Sequence changes in a nanobody designed against a redoxin family protein

The target was a redoxin family protein from Pasteurellaceae: MMKKIISLLIMMLSLNSYAQENSHLGHIPLKDLNQNQITLDKYQGKKIYIKAWASWCSICLAGLAEIEEISQKANNDIEIITIVSPGHKGEKTTNQFIEWYKGIESDYPNITVLLDEQGDFIKL

The starting binder was a nanobody, numbered here sequentially along its chain: QVQLQESGGGLVQAGGSLRLSCAASGSIDDDDVFTWYRQAPGKQREWVATMDGDDYTSYASSVEGRFTLSRDNAKNTVYLQMNSLKPEDTAVYYCNLFDDSGSYWGQGTQVTVSS

Computed backbone of the complex, before any changes:
């Protein structure tokens, strides 16, 4: 019947104006799909929408088309970012997730996927 | 709080079969997500298979066609049937449960496949 929905926080942040309280969010170690290290400080000065998801979550997968559509229409003031947590909460480990996502990546050219390999983001 | 206990590991010759069990201390339902991971000595942990509901099973390419997930909700247990075992399947196998209360791990069961 009902599938579990990873309904993580959609958070609009201005990192410039909120550095004193949310500085730890900007330092969470993430990776891009090429496994380059990245933090949300990269997006300083922009509003950030964050959607967490998982490859096993069918409702999340169905929603990727909507996220792609919104990301196409987003202006330069807003970053729409999705986060998965490889090796946590039933997700594939990093290399396996990346290989899997490459199979569908061309359907979502405007979606940013960041990898919370350490699991630090999902602890928020 | 849910506790998980893996069992069914052991020593088996290549080409053999084993069935792993992951028994949960509480009720499980169709919305619970069960995952098997494995870790061989000196290697990073890798994903083996995930079951989400009745219709959603997914397997790593290295095991697809040989391993099968199943569940018995009356026994609060998920199974991993492992057929046509190869020496590269040698690892400690870990069960993970993710439900609306959290994510839980078993302690692991050793599988050793000899040639």

All structures and changes in binding described here were predicted by a computational model, and none was measured.

Trial 1 made the change Y56W in the binder's CDR2, where the tyrosine had no consistent contact with the target. Predicted affinity fell sharply, and the starting design remained the baseline. The variant could not be placed on the target reliably. The larger ring may have disturbed the loop or crowded its approach, although no lost tyrosine contact accounted for the result.

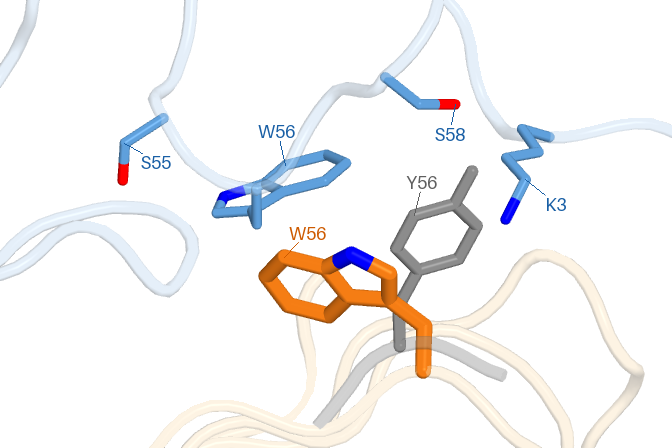
Y56W is overlaid on the earlier design's pose near target K3, S55, W56 and S58, with the old side chain gray, the new one orange and target residues blue. Each close-up shows one of several predicted models, with close polar atoms joined by dashes; a bond that most other predictions lack is treated as absent in the text.

Trial 2 combined D31E and D32M in CDR1. Binder D31 had rested against target M2 and K4, and D32 had formed a salt bridge with K4. Predicted binding was essentially unchanged, and the pair was not kept. E31 only grazed target M2, K3 and K4, while the uncharged M32 brushed K4. The salt bridge had disappeared at no evident net cost, suggesting that it contributed little, as is common for charge pairs exposed to water.

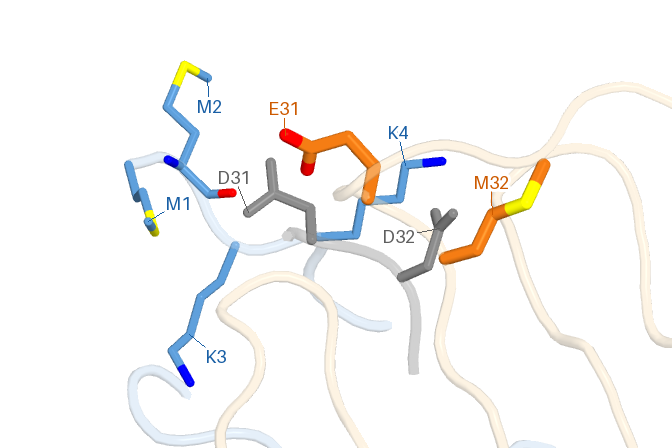
D31E and D32M are shown with target M1, M2, K3 and K4.

Trial 3 introduced G53P at a CDR2 glycine that made no lasting contact with the target. The modelled interaction got stronger, and this variant became the baseline. P53 lay against target W56. The proline ring probably gave the tryptophan a nonpolar surface that glycine could not offer, and its restricted backbone may also have steadied the loop.

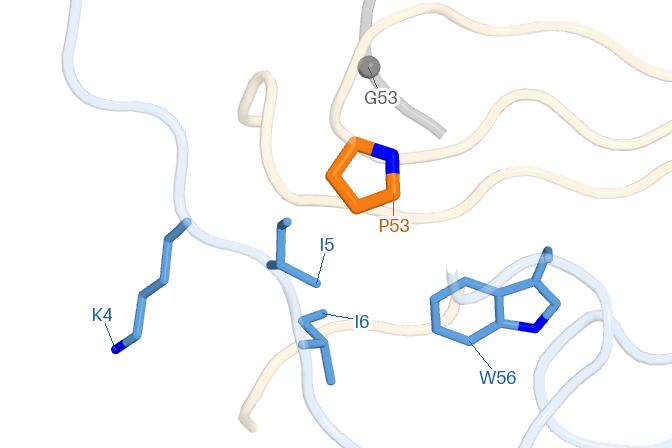
G53P is shown with target K4, I5, I6 and W56, with the old binder overlaid on the new pose.

In trial 4, N96W replaced an asparagine at the base of the binder's CDR3 that had lightly touched target G90. The predicted effect was strongly negative, so asparagine stayed. No dependable binding pose emerged. A likely explanation was that the space beside target G90 could not hold a tryptophan without displacing the target loop.

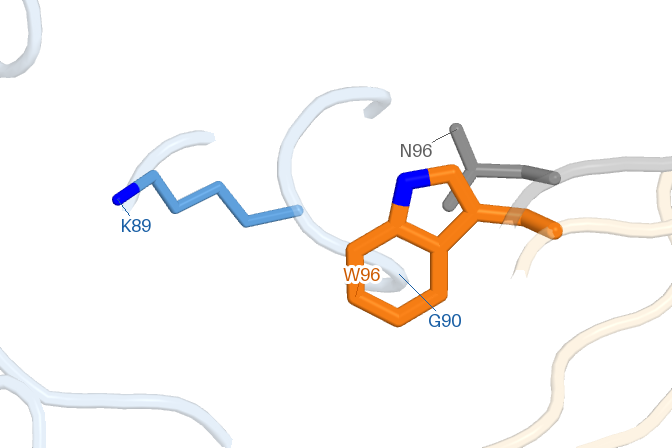
N96W is shown with target K89 and G90.

Trial 5 returned to binder position 56 with Y56L, the tyrosine still having no regular partner on the target. Predicted binding was improved, and L56 joined P53 in the baseline. Leucine made no persistent contact either, so the contacts did not explain the gain. The order of preference, leucine over tyrosine over tryptophan, was consistent with an indirect benefit from less bulk at this point in CDR2.

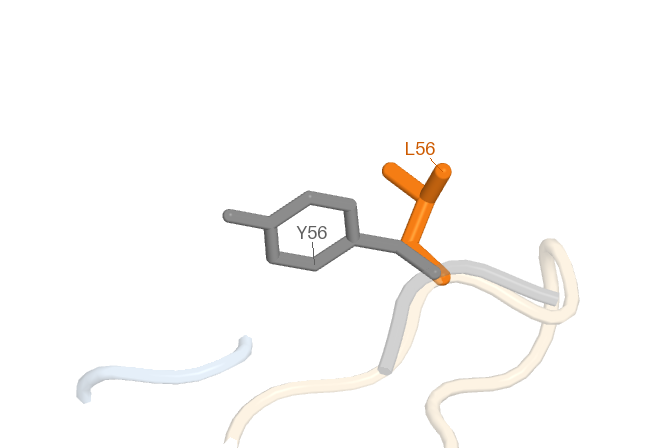
Y56L is shown with no target residue near enough to be drawn.

Trial 6 paired D31L in CDR1 with T50N in CDR2. In the baseline, D31 lay against target M1, M2 and K3 and hydrogen-bonded to the backbone of the latter two. T50 touched target W56 and hydrogen-bonded to the backbone of G90. Predicted affinity stayed about level, and neither change was adopted. L31 contacted target K3 and made a backbone hydrogen bond to K4, while N50 kept the W56 contact without the bond to G90. Binder W47, in the framework, gained a hydrogen bond to the G90 backbone and lost its packing against target Q96. The new bonds may have offset those lost.

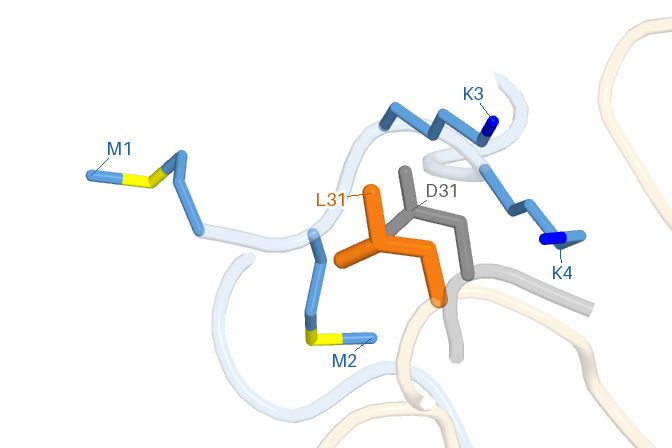
D31L is shown with target M1, M2, K3 and K4.

Trial 7 tested F98S in CDR3, where the phenylalanine had leaned on target K89. The change was predicted to be harmless but of no clear benefit, and F98 was retained. Serine still contacted K89, and binder Y37 in the framework gained a hydrogen bond to the backbone of target G87. Either the aromatic ring added little or the new bond made up for its removal.

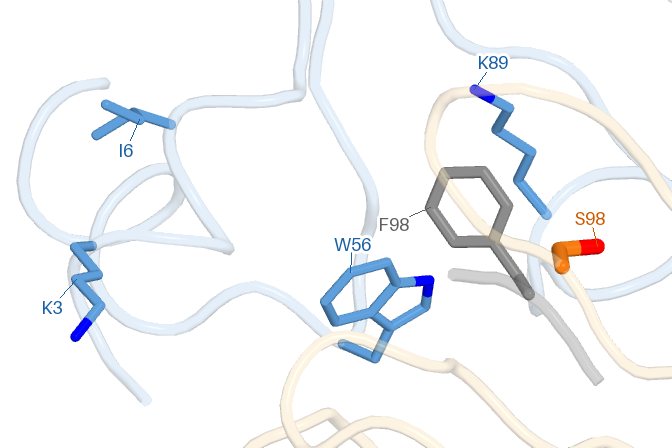
F98S is shown with target K3, I6, W56 and K89.

Trial 8 made the change T35L at a CDR1 threonine that sat against target G90. The modelled interaction became much weaker, and the baseline stood. The variant had no trustworthy placement on the target. Because glycine lets a partner come close to the backbone, the longer leucine may have had no room, much as with N96W beside the same target residue. Loss of the threonine hydroxyl could also have mattered.

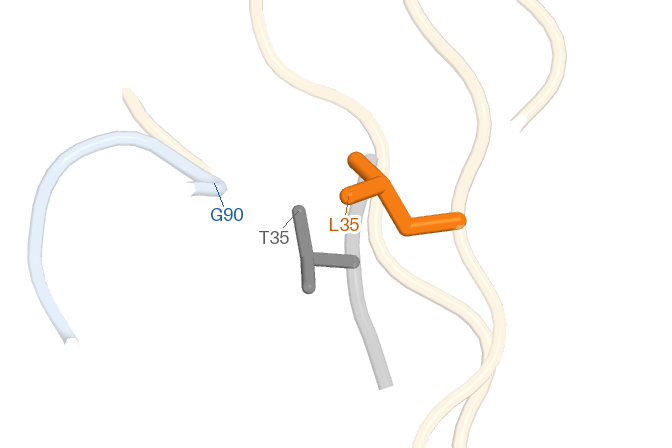
T35L is shown with target G90.

In trial 9, T50V exchanged a hydroxyl for a methyl group on the CDR2 residue that touched target W56 and hydrogen-bonded to the G90 backbone. The predicted effect was neutral, and threonine stayed. V50 made nonpolar contact with both target residues. As in trial 6, binder W47 gained a hydrogen bond to the G90 backbone and stopped packing against target Q96, and here it also contacted target E91. The threonine's bond therefore seemed replaceable, perhaps because W47 could supply another.

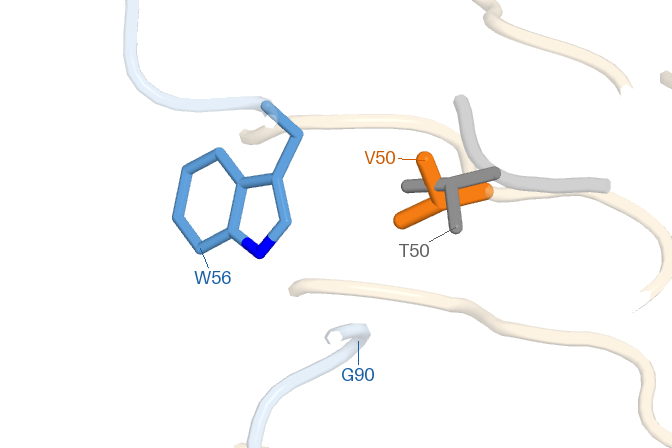
T50V is shown with target W56 and G90.

Trial 10 introduced D100Y in CDR3, where the aspartate had contacted target I6. Predicted binding remained about the same, and the change was set aside. Y100 only skimmed target I5, so the aromatic ring apparently found no site in which to bury itself.

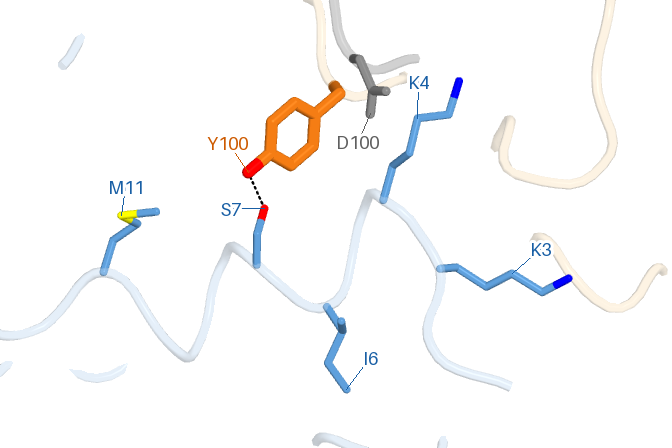
D100Y is shown with target K3, K4, I6, S7 and M11.

Trial 11 removed a CDR1 side chain with D31G. The aspartate had contacted target M1, M2 and K3, with hydrogen bonds to the backbone of M2 and K3. Predicted affinity neither rose nor fell appreciably, leaving the baseline in place. G31 made only glancing contact with target K4. This single change indicated that the contacts of D31 with the target's N-terminus carried little weight.

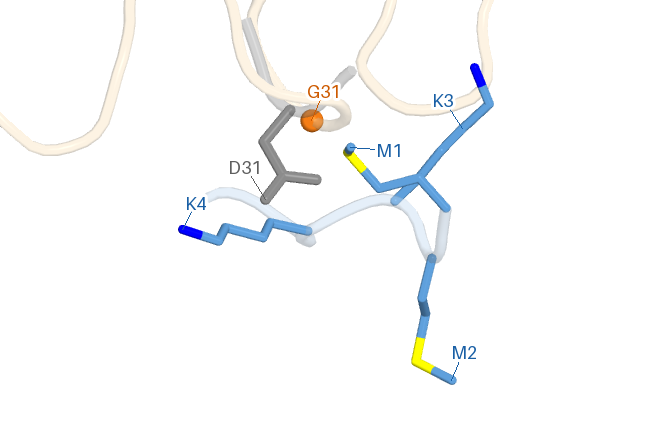
D31G is shown with target M1, M2, K3 and K4.

Trial 12 combined D31V and D32E. Binder D31 had the same contacts with target M1, M2 and K3, and D32 in this baseline formed a salt bridge with K3. The modelled interaction was about as strong as before, and the pair was not carried forward. Neither new residue held a contact with the target, even though glutamate preserved the negative charge, and the pose shifted. The shift complicated interpretation, but the result again suggested that these CDR1 contacts were dispensable.

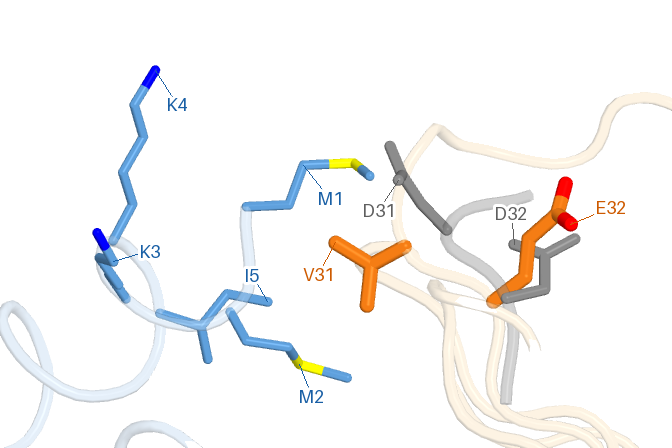
D31V and D32E are shown with target M1, M2, K3, K4 and I5.

Trial 13 applied P53G, restoring the original CDR2 glycine where proline lay against target W56. The change was predicted to be harmful, and P53 was kept. Glycine did not maintain the W56 contact. This mirrored trial 3, now with leucine at binder position 56, and supported the inference that proline helped through packing, loop stiffness or both.

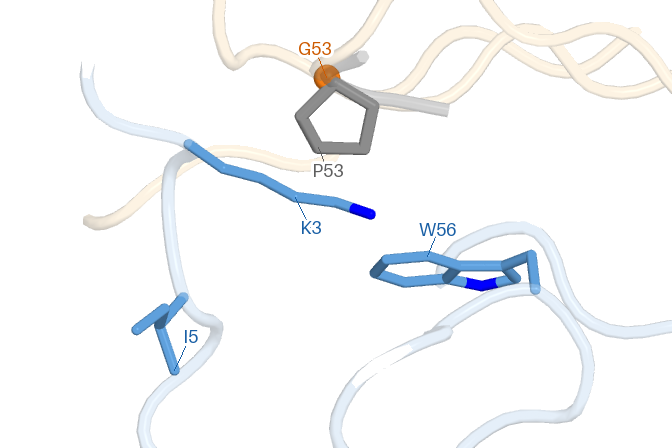
P53G is shown with target K3, I5 and W56.

In trial 14, D100N removed the charge from the CDR3 aspartate that contacted target I6. Predicted binding was effectively unchanged, so D100 remained. The asparagine had no stable contact with the target. Together with D100Y, this implied that neither the charge nor the I6 contact was important.

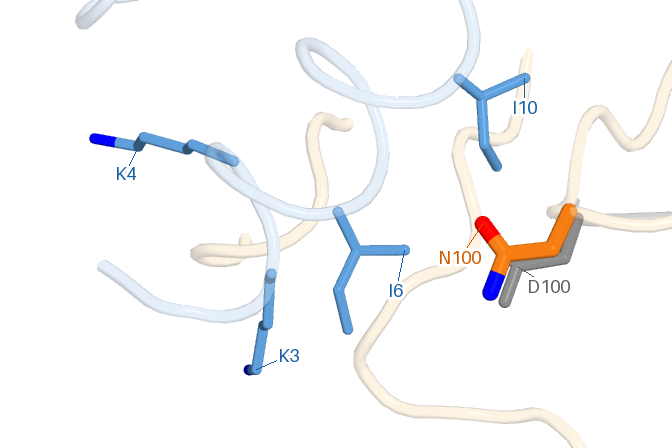
D100N is shown with target K3, K4, I6 and I10.

Trial 15 paired D52A in CDR2 with S103E in CDR3. D52 had rested against target W56, whereas S103 had no sustained contact with the target. Predicted affinity rose, and both changes entered the baseline. A52 kept the W56 contact. E103 lay against target H88 and K89, hydrogen-bonding to H88 and to the backbone of K89. In the binder's framework, Y37 and R45 gained hydrogen bonds to the backbone of target H88 and G87, respectively. The longer, acidic glutamate plausibly suited this histidine and lysine patch, and alanine may have been a better neighbour for tryptophan than a charged aspartate. Neither change was tested alone, so their contributions could not be separated.

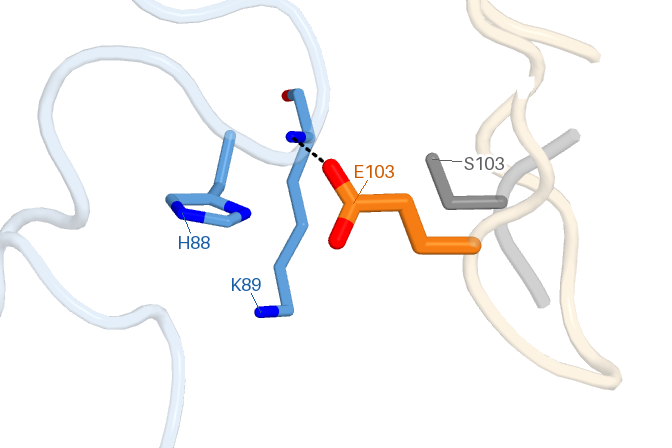
S103E is shown with target H88 and K89.

Trial 16 combined A52P in CDR2 with F98W in CDR3. In the baseline, A52 touched target W56, and F98 touched both W56 and K89. The predicted effect was negligible, and the pair was not adopted. P52 retained the W56 contact, W98 reached target K4 and L8 as well as W56 and K89, and binder T50 gained packing against target G90. The larger ring seemed to be accommodated, but its extra contacts lay in the N-terminal segment, where other changes had also made little difference.

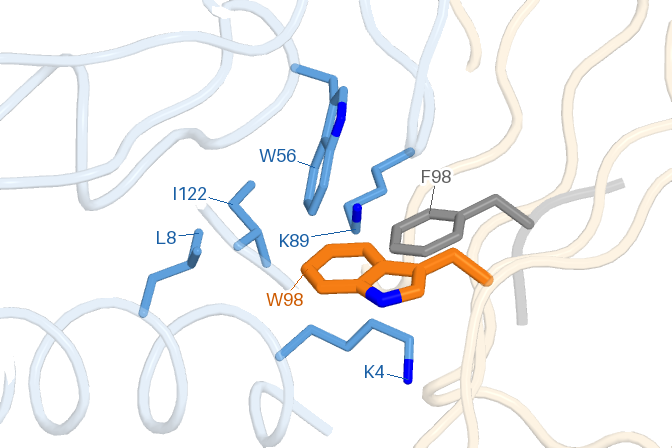
F98W is shown with target K4, L8, W56, K89 and I122.

The best design overall came from trial 15 and carried D52A, G53P, Y56L and S103E. Its predicted binding was greatly improved over the start, and its interface was modelled with confidence.

Its sequence was: QVQLQESGGGLVQAGGSLRLSCAASGSIDDDDVFTWYRQAPGKQREWVATMAPDDLTSYASSVEGRFTLSRDNAKNTVYLQMNSLKPEDTAVYYCNLFDDSGEYWGQGTQVTVSS

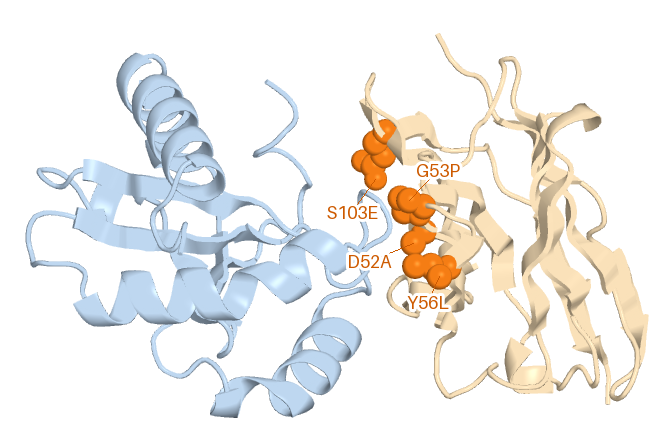
The whole final complex is shown with the target pale blue, the binder pale orange and the side chains that differ from the start as orange spheres.

Overall, the predictions favored a binder that engaged target W56 and the loop from G87 to T93. Binder V33, T50, A52, P53 and F98 gave W56 a largely nonpolar surface, with the clearest evidence for proline over glycine at position 53. Positions 50 and 98 were more permissive, tolerating valine and serine, respectively, and also asparagine and tryptophan within paired changes. The target loop was held mainly by hydrogen bonds to its backbone from the polar groups of binder Y37, R45, T50 and E103, while binder W47 lay against target K92 and the helical Q96. A long acidic residue at binder position 103, within reach of target H88 and K89, was favored in combination with alanine at 52. Leucine was preferred to the aromatic residues tried at binder position 56, despite making no steady contact.

The predictions argued against tryptophan at binder position 56 and against added bulk at binder positions 35 and 96, where the compact, polar threonine and asparagine faced target G90. They offered no reward for the changes tried at binder positions 31, 32 and 100, whose contacts with the target's N-terminal segment could be lost with little effect on predicted binding.